# Substitutions in a nanobody against a bacterial deaminase

The nanobody covers a surface of its target, a bacterial deaminase, formed by one face of a helix near the N terminus and neighbouring strands and loops. All structures and binding effects described here are predicted by computation, not measured at the bench.

Target sequence: MTKKDKTYFNAARAVSEMSDFEKHHIGCVVVYGHRIISSGCNIMKTHPLQKELNKERFDGDTNHFLHAETSALLPLINRKDINWKDVQVYIYREWKDGTKAISKPCPGCRKLIKSLGIKKINYTTDNGYIQETFD

Starting nanobody: QVQLVESGGGLVQPGGRLRLSCAASGFSLADKAVQWYRQSPGTERELVAAIIMVADFGDYGDSVKGRFTISRDNAKTTVYLEMNSLKPEDTATYYCSARYQRTRYWGRGTQVTVSS

Structure prediction before any mutation:
Amino acid sequence: MTKKDKTYFNAARAVSEMSDFEKHHIGCVVVYGHRIISSGCNIMKTHPLQKELNKERFDGDTNHFLHAETSALLPLINRKDINWKDVQVYIYREWKDGTKAISKPCPGCRKLIKSLGIKKINYTTDNGYIQETFD
Amino acid sequence: QVQLVESGGGLVQPGGRLRLSCAASGFSLADKAVQWYRQSPGTERELVAAIIMVADFGDYGDSVKGRFTISRDNAKTTVYLEMNSLKPEDTATYYCSARYQRTRYWGRGTQVTVSS
């Protein structure tokens, strides 16, 4: 994990502290041109995009609260000046007690990320970090 | 003692400007996301702006975007809210907020009043 990766995960962790969820906090930052261009956390607010993405889930989630990835990407989805293959997403999750948790995007958020053309995502696990590259 | 302290509020005319400051004692802001909220009597607290301290990245509520700027000093000890083109609707108590050890802390607030 590079020094820049550590900075972006630390930023995502700081964003996760803004979450209003009780059990876990998830933060997401979107990186382009070596700069953060958007951020978001999981929030207890519904959104039509999240409802559409949740059709990819099979676990019966009916609340459609915004996920951190969706919150961070929403302001950018209609931007024409972004070369999406050069965008990276960093996702940090921790439990209420502050311990690191897996933040692998759900099937709905993965669909959004792929549909935008994003090729790299970075997320936390219980013991570390994973970088996934899409083809 | 863990504490957030705001300063810089006051009475200004419409179109005026103010700069609010926020500093912590008893903990460091350097690795935090720091937020400014505001509240008028009889209303719910409204998020105004937030900064990711390690990245110097700020974001804003729609009602203040383009008029307010959140920033911090190089040492990451103080957060500022520069408020330009102030309107009567910006009248509120402004609060600085951050989490420390999973507890959200609030300052006492600083009053901003925009009136002719």
């Amino acid at each position: 994990m590079t020094k820049k990766d550590k900075t972006y995960f630390n930023a995502a962790r700081a964003v996760s502290e803004m979450s209003d969820f009780e059990k876990h906090h998830i933060g997401c930052v979107v990186v382009y041109g070596h700069r953060i261009i958007s951020s978001g956390c999981n929030i207890m607010k519904t959104h039509p995009l999240q409802k559409e993405l949740n059709k990819e889930r099979f676990d019966g989630d009916t609340n459609h609260f915004l996920h951190a990835e969706t919150s961070a990407l929403l302001p950018l989805i209609n931007r024409k000046d972004i070369n999406w293959k050069d965008v990276q997403v960093y996702i940090y999750r921790e439990w209420k007690d502050g311990t690191k948790a897996i933040s692998k995007p759900c099937p709905g958020c993965r669909k959004l990320i792929k549909s935008l053309g994003i090729k790299k995502i970075n997320y936390t696990t219980d013991n570390g970090y994973i970088q996934e590259t899409f083809d | 003692q863990v504490q957030l302290v705001e300063s810089g509020g006051g009475l200004v005319q419409p179109g005026g400007r103010l700069r609010l400051s926020c500093a912590a004692s008893g903990f460091s802001l350097a690795d935090k996301a720091v937020q400014w909220y505001r509240q008028s009597p009889g209303t719910e607290r409204e998020l105004v702006a937030a900064i990711i301290m390690v990245a110097d990245f700020g974001d804003y509520g729609d009602s203040v975007k383009g008029r307010f700027t959140i920033s911090r000093d190089n040492a990451k000890t103080t957060v500022y809210l520069e408020m330009n083109s102030l309107k009567p609707e910006d009248t509120a108590t402004y609060y600085c907020s951050a989490r420390y050890q999973r507890t959200r802390y609030w300052g006492r607030g600083t009053q901003v009043t925009v009136s002719s």

Residues are numbered sequentially along each chain, not by an antibody scheme. Each variant is built on the best design so far and compared with it. Substitutions are always in the nanobody, whose binding loops are CDR1, CDR2 and CDR3.

## 1. F57->Y and R104->D

F57 in CDR2 rests on the target's strand residues I36, I37 and S38, while R104 in CDR3 hydrogen-bonds to the backbone of target E17. Predicted binding is sharply reduced, and no reliable complex is obtained. A hydroxyl beside the isoleucines or an acid near E17 could be responsible, but the pair cannot be separated.

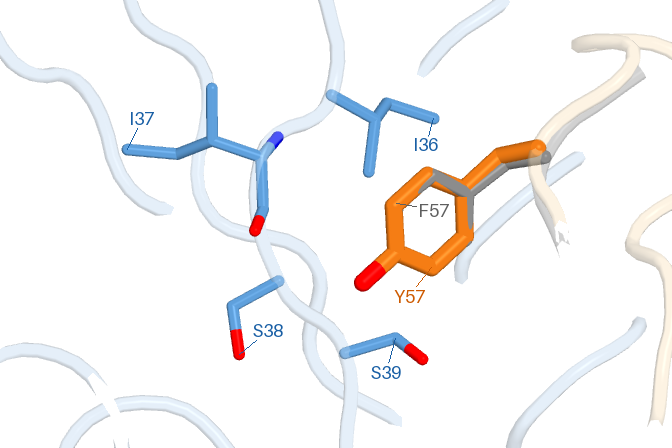
F57->Y beside target I36, I37, S38 and S39, with the old side chain gray, the new one orange and target residues blue. In every panel, a dashed line is a polar contact in that particular model; some don't hold up in repeat predictions, and the text doesn't count them.

## 2. D31->V and A33->W

In CDR1, D31 grazes target R13 and A14, and A33 sits against A14 and M18 on the helix. The variant ranks far worse, with no dependable binding orientation. Tryptophan may be too large for the alanine's space, although losing the acid near R13 could also matter.

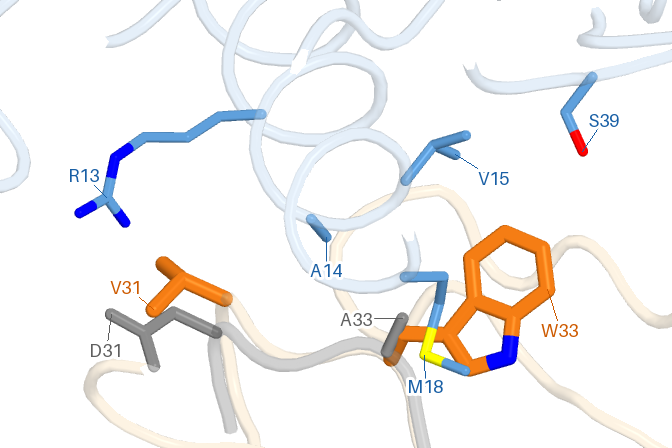
D31->V and A33->W with target R13, A14, V15 and M18.

## 3. Q101->R and R102->P

In CDR3, Q101 makes no lasting contact with the target, whereas R102 lies against target K96 and hydrogen-bonds to its backbone. Predicted binding is improved, and both substitutions are carried forward.

R101 forms salt bridges with target E17 and E94 and lies against H25 with a hydrogen bond, despite approaching the positive R13. P102 only brushes K96. Moving the positive charge from beside a lysine to two glutamates plausibly explains the gain, though neither substitution is tested alone.

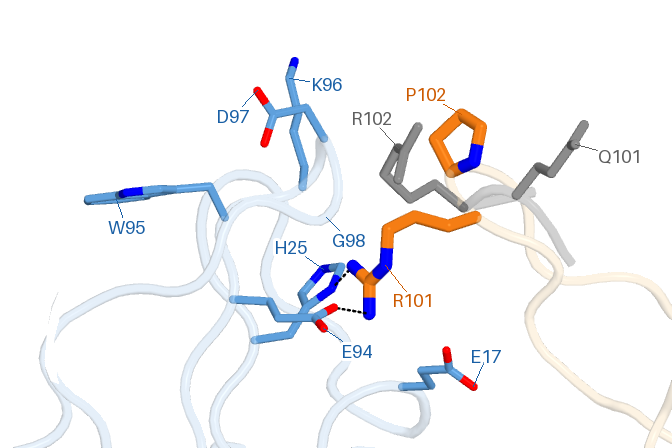
Q101->R and R102->P with target E17, H25, E94 and K96.

## 4. K32->R and P102->G

K32 in CDR1 forms a salt bridge with target E17 near the similarly charged R13, and P102 lightly touches target K96. This variant ranks worse. R32 keeps the salt bridge and G102 makes no persistent contact, while nanobody R101 loses its bonds to H25 and E94. A more flexible CDR3 or competition between arginines around E17 might displace R101.

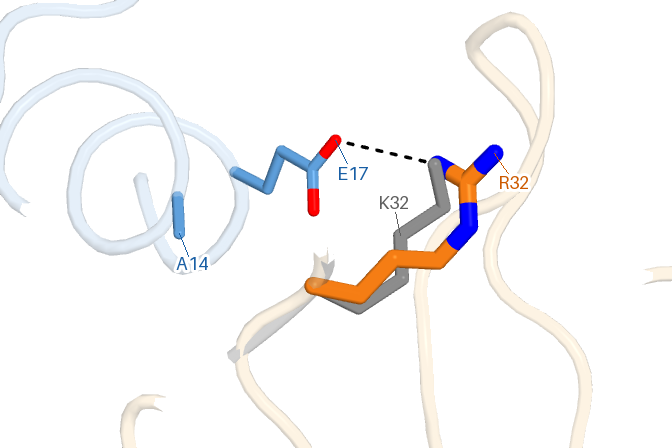
K32->R with target A14 and E17.

## 5. F57->M

This substitution replaces the ring lying across target I36, I37 and S38. Predicted binding is greatly reduced. M57 still reaches I36 and S38 but loses I37, suggesting that a flexible hydrophobic chain cannot cover the strand as a flat ring does.

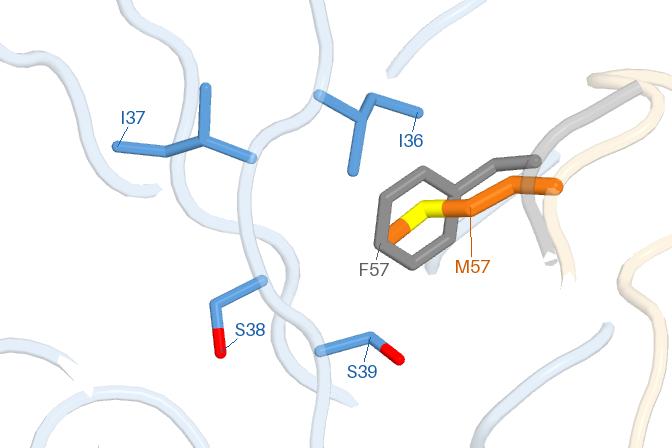
F57->M with target I36, I37, S38 and S39.

## 6. I52->L

I52 in CDR2 nestles against A11 and V15 on the target helix. With leucine, the design ranks far worse and yields no trustworthy complex. The two side chains have the same size and similar hydrophobicity, so the position appears sensitive to shape.

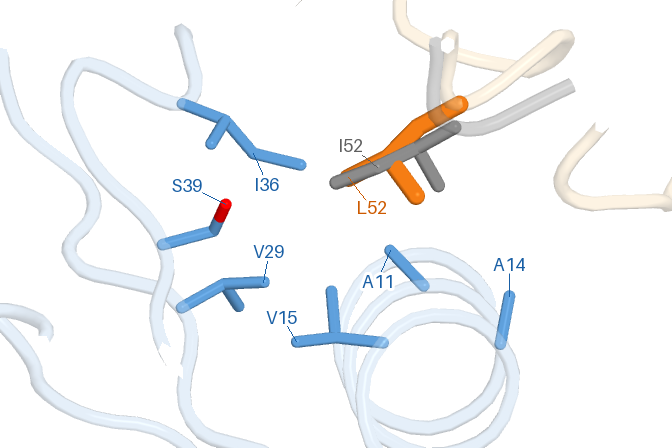
I52->L with target A11, A14, V15 and I36.

## 7. A50->W

A50 in CDR2 touches target M18. Predicted binding is improved, and the variant becomes the best design so far. W50 retains the M18 contact and adds a hydrogen bond to S39 on the target strand. An aromatic ring with a polar group seems well suited to this meeting of methionine and serine.

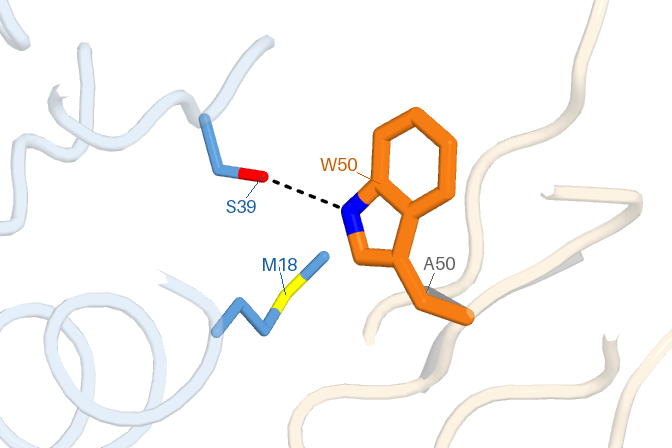
A50->W with target M18 and S39.

## 8. R101->G and R104->N

R101 now pairs with target E17 and E94 and lies along D97 and G98. R104 contacts target M18 and hydrogen-bonds to the backbone of E17 and M18. Replacing both reduces predicted binding. G101 has no stable partner and N104 only skims E17. The acidic surface probably favors long, positive side chains, though each arginine's share is unresolved.

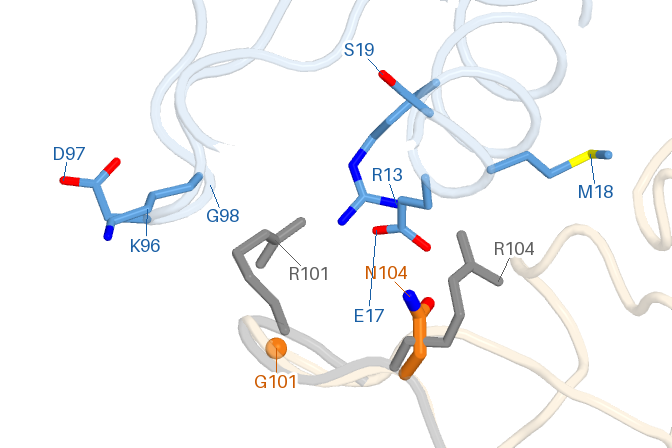
R101->G and R104->N with target E17, M18, K96, D97 and G98.

## 9. K32->R and W50->A

Here K32 lies near the positive charge of target R13, and W50 contacts target M18 and hydrogen-bonds to S39. The combination ranks worse. A50 keeps only the M18 contact. R32 gains a salt bridge to E17, but nanobody R101 loses its own, and R104 loses its bond to the M18 backbone. Undoing the favorable tryptophan probably contributes, and R32 may simply take E17 from R101.

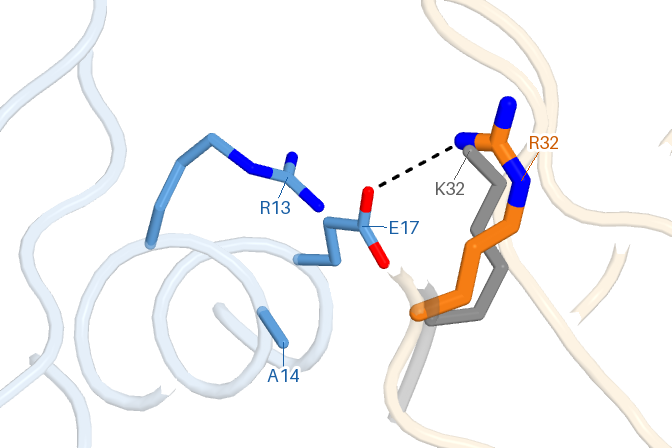
K32->R with target R13, A14 and E17.

## 10. V54->P

V54 in CDR2 rests against target N10 and A11. Predicted binding is essentially unchanged, and valine is retained. P54 contacts A14 instead, and nanobody R101 loses its salt bridge to E17. The position seems to accept either compact nonpolar residue, and that bridge may be dispensable on its own.

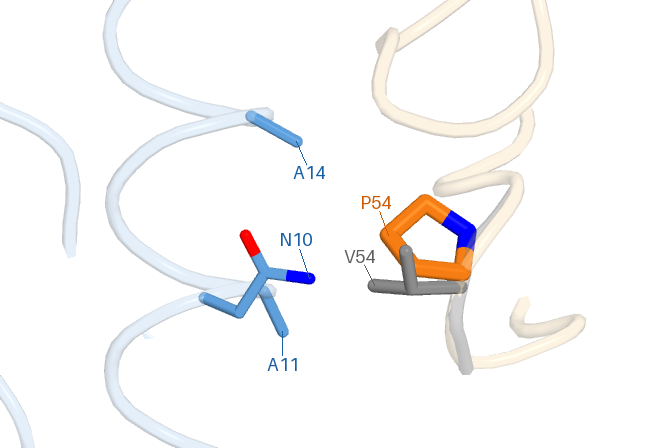
V54->P with target N10, A11 and A14.

## 11. K32->L and I52->L

K32 sits near target R13, while I52 contacts target A11 and V15. The result ranks far worse, and the nanobody settles in a different orientation. L32 makes no sustained contact, and L52 keeps only A11. Nanobody A33 leaves the helix and W50 loses its S39 bond, although W50 gains V15 and R104 gains a salt bridge to E17. Since I52->L was damaging alone, it is the likelier cause.

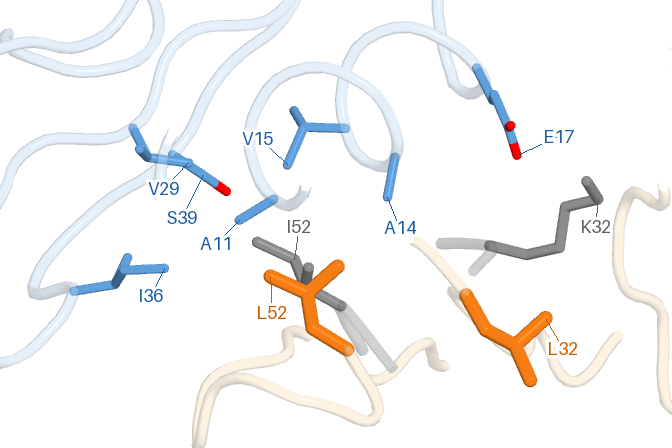
K32->L and I52->L with target A11, A14, V15 and E17.

## 12. W50->Y and R99->S

W50 contacts target M18 and bonds to S39. R99 in CDR3 lies against target E17 and H25 and hydrogen-bonds to the backbone of E17 and S19. Predicted binding is improved, so both substitutions are kept.

Y50 preserves both of tryptophan's interactions, while S99 touches only E17. Nanobody I52 also loses V15, and R104 loses its bond to the M18 backbone. These contacts do not explain the gain, and neither substitution can be credited alone.

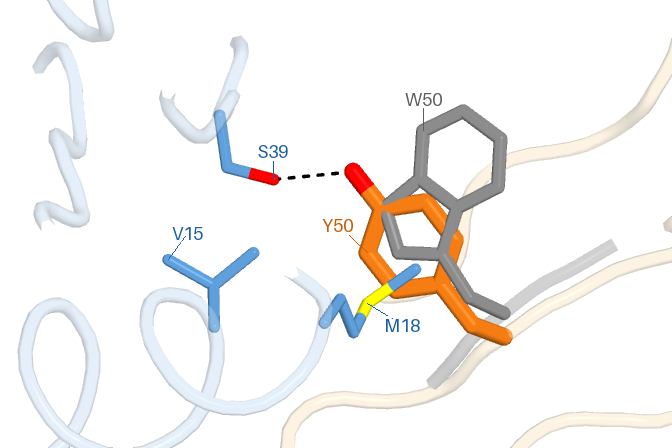
W50->Y with target V15, M18 and S39.

## 13. A33->G

The methyl group of A33 fits against target A14 and M18. Without it, the design ranks far worse. G33 only grazes A14. Nanobody I52 regains V15, but V54 loses N10, and R101 loses D97 and a hydrogen bond to the K96 backbone. Glycine probably leaves a gap and loosens CDR1, with effects across the interface.

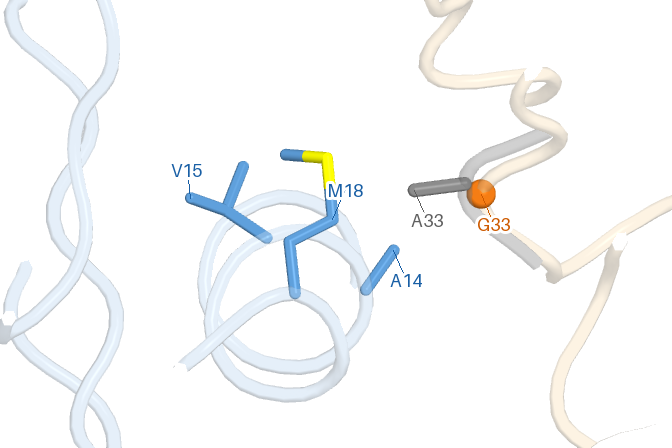
A33->G with target A14, V15 and M18.

## 14. Y50->M and F57->S

Y50 links target M18 and S39, and F57 covers target I36 to S38. Predicted binding is strongly reduced, and the nanobody moves on the target. M50 meets A14, V15 and M18 without the S39 bond, and S57 disengages. Nanobody A33 and Q35 lose their helix contacts, while framework residues Y37 and L47 reach E17 and V54 reaches T7. The two rings probably help hold the original orientation together.

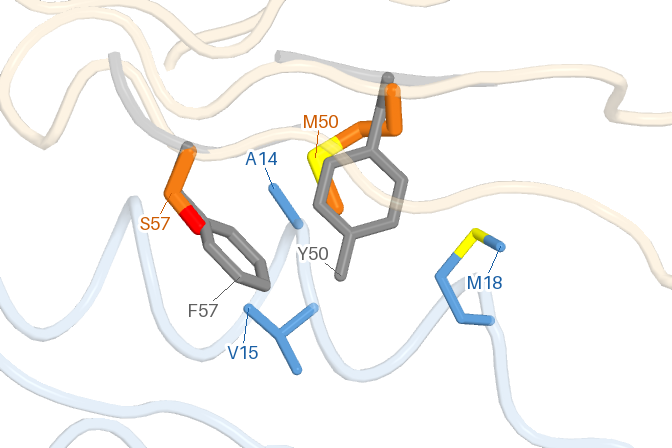
Y50->M and F57->S with target A14, V15 and M18, the old binder laid onto the new pose.

## 15. I52->M

At this stage I52 contacts target A11. The methionine variant ranks far worse. M52 reaches A11, V15, V29 and I36, so the wider contact does not account for the outcome. As with leucine, the loss of isoleucine's branch next to the backbone may disturb the fit or the shape of CDR2.

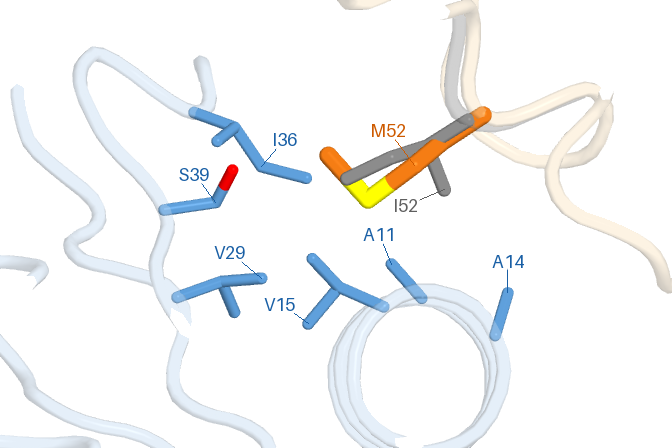
I52->M with target A11, V15, V29 and I36.

## 16. Y50->A and G58->A

Y50 contacts target M18 and bonds to S39, whereas G58 in CDR2 has no consistent target partner. Predicted binding is reduced by a wide margin. A50 scarcely reaches M18, and A58 remains unengaged. Nanobody I52 regains V15, but R101 loses its bond to the K96 backbone. Losing the ring and its hydrogen bond is a likely cause, though alanine at 58 might also strain the loop.

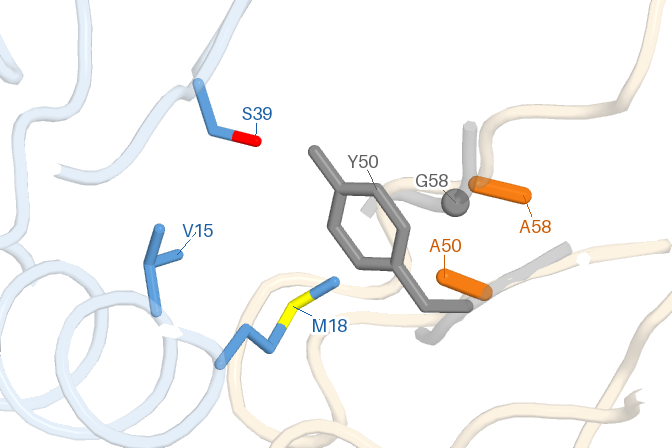
Y50->A and G58->A with target V15, M18 and S39.

## The final design

The best design overall is variant 12, which differs from the start by A50->Y, R99->S, Q101->R and R102->P. It ranks far better than the starting nanobody, and its interface is predicted with confidence.

Final nanobody: QVQLVESGGGLVQPGGRLRLSCAASGFSLADKAVQWYRQSPGTERELVAYIIMVADFGDYGDSVKGRFTISRDNAKTTVYLEMNSLKPEDTATYYCSASYRPTRYWGRGTQVTVSS

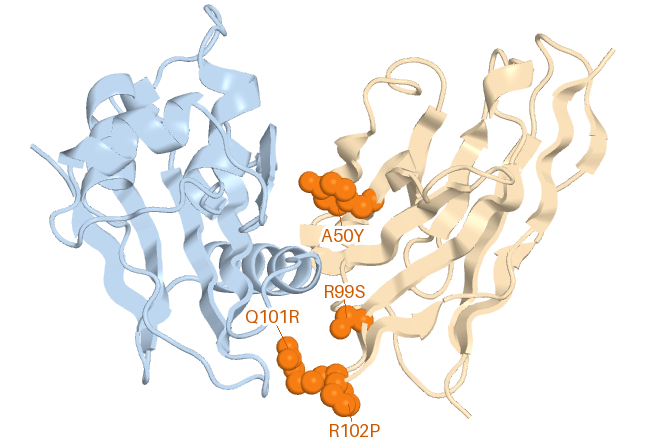
The whole final complex, with the target pale blue, the nanobody pale orange and side chains that differ from the start as orange spheres.

## What the target wants from a binder

The predictions favor a precise nonpolar fit along the target helix. Nanobody A33 supplies a small side chain against A14 and M18, Q35 also contacts M18, and I52 meets A11. Position 54, near N10 and A11, accepts valine or proline.

Toward the target strand, the predictions favor aromatic residues: phenylalanine at 57 over I36 to S38, and tyrosine or tryptophan at 50, where the ring contacts M18 and its polar group bonds to S39.

Around the target's acidic residues, the favored designs carry R101, which pairs with E17 and E94 and bonds to the K96 backbone, and R104, which bonds to the E17 backbone. Arginine is not required at 99 or 102. In the final model, nanobody D31 also forms a salt bridge with target R13.

The clearest substitutions to avoid are glycine at 33, leucine or methionine at 52, and methionine at 57, each of which greatly reduces predicted binding alone. Tryptophan at 33, arginine at 32, tyrosine or serine at 57, and replacements of R101 or R104 are also suspect, but occur only in paired substitutions. On this surface, the predictions favor a well-matched shape over simply touching more of the target.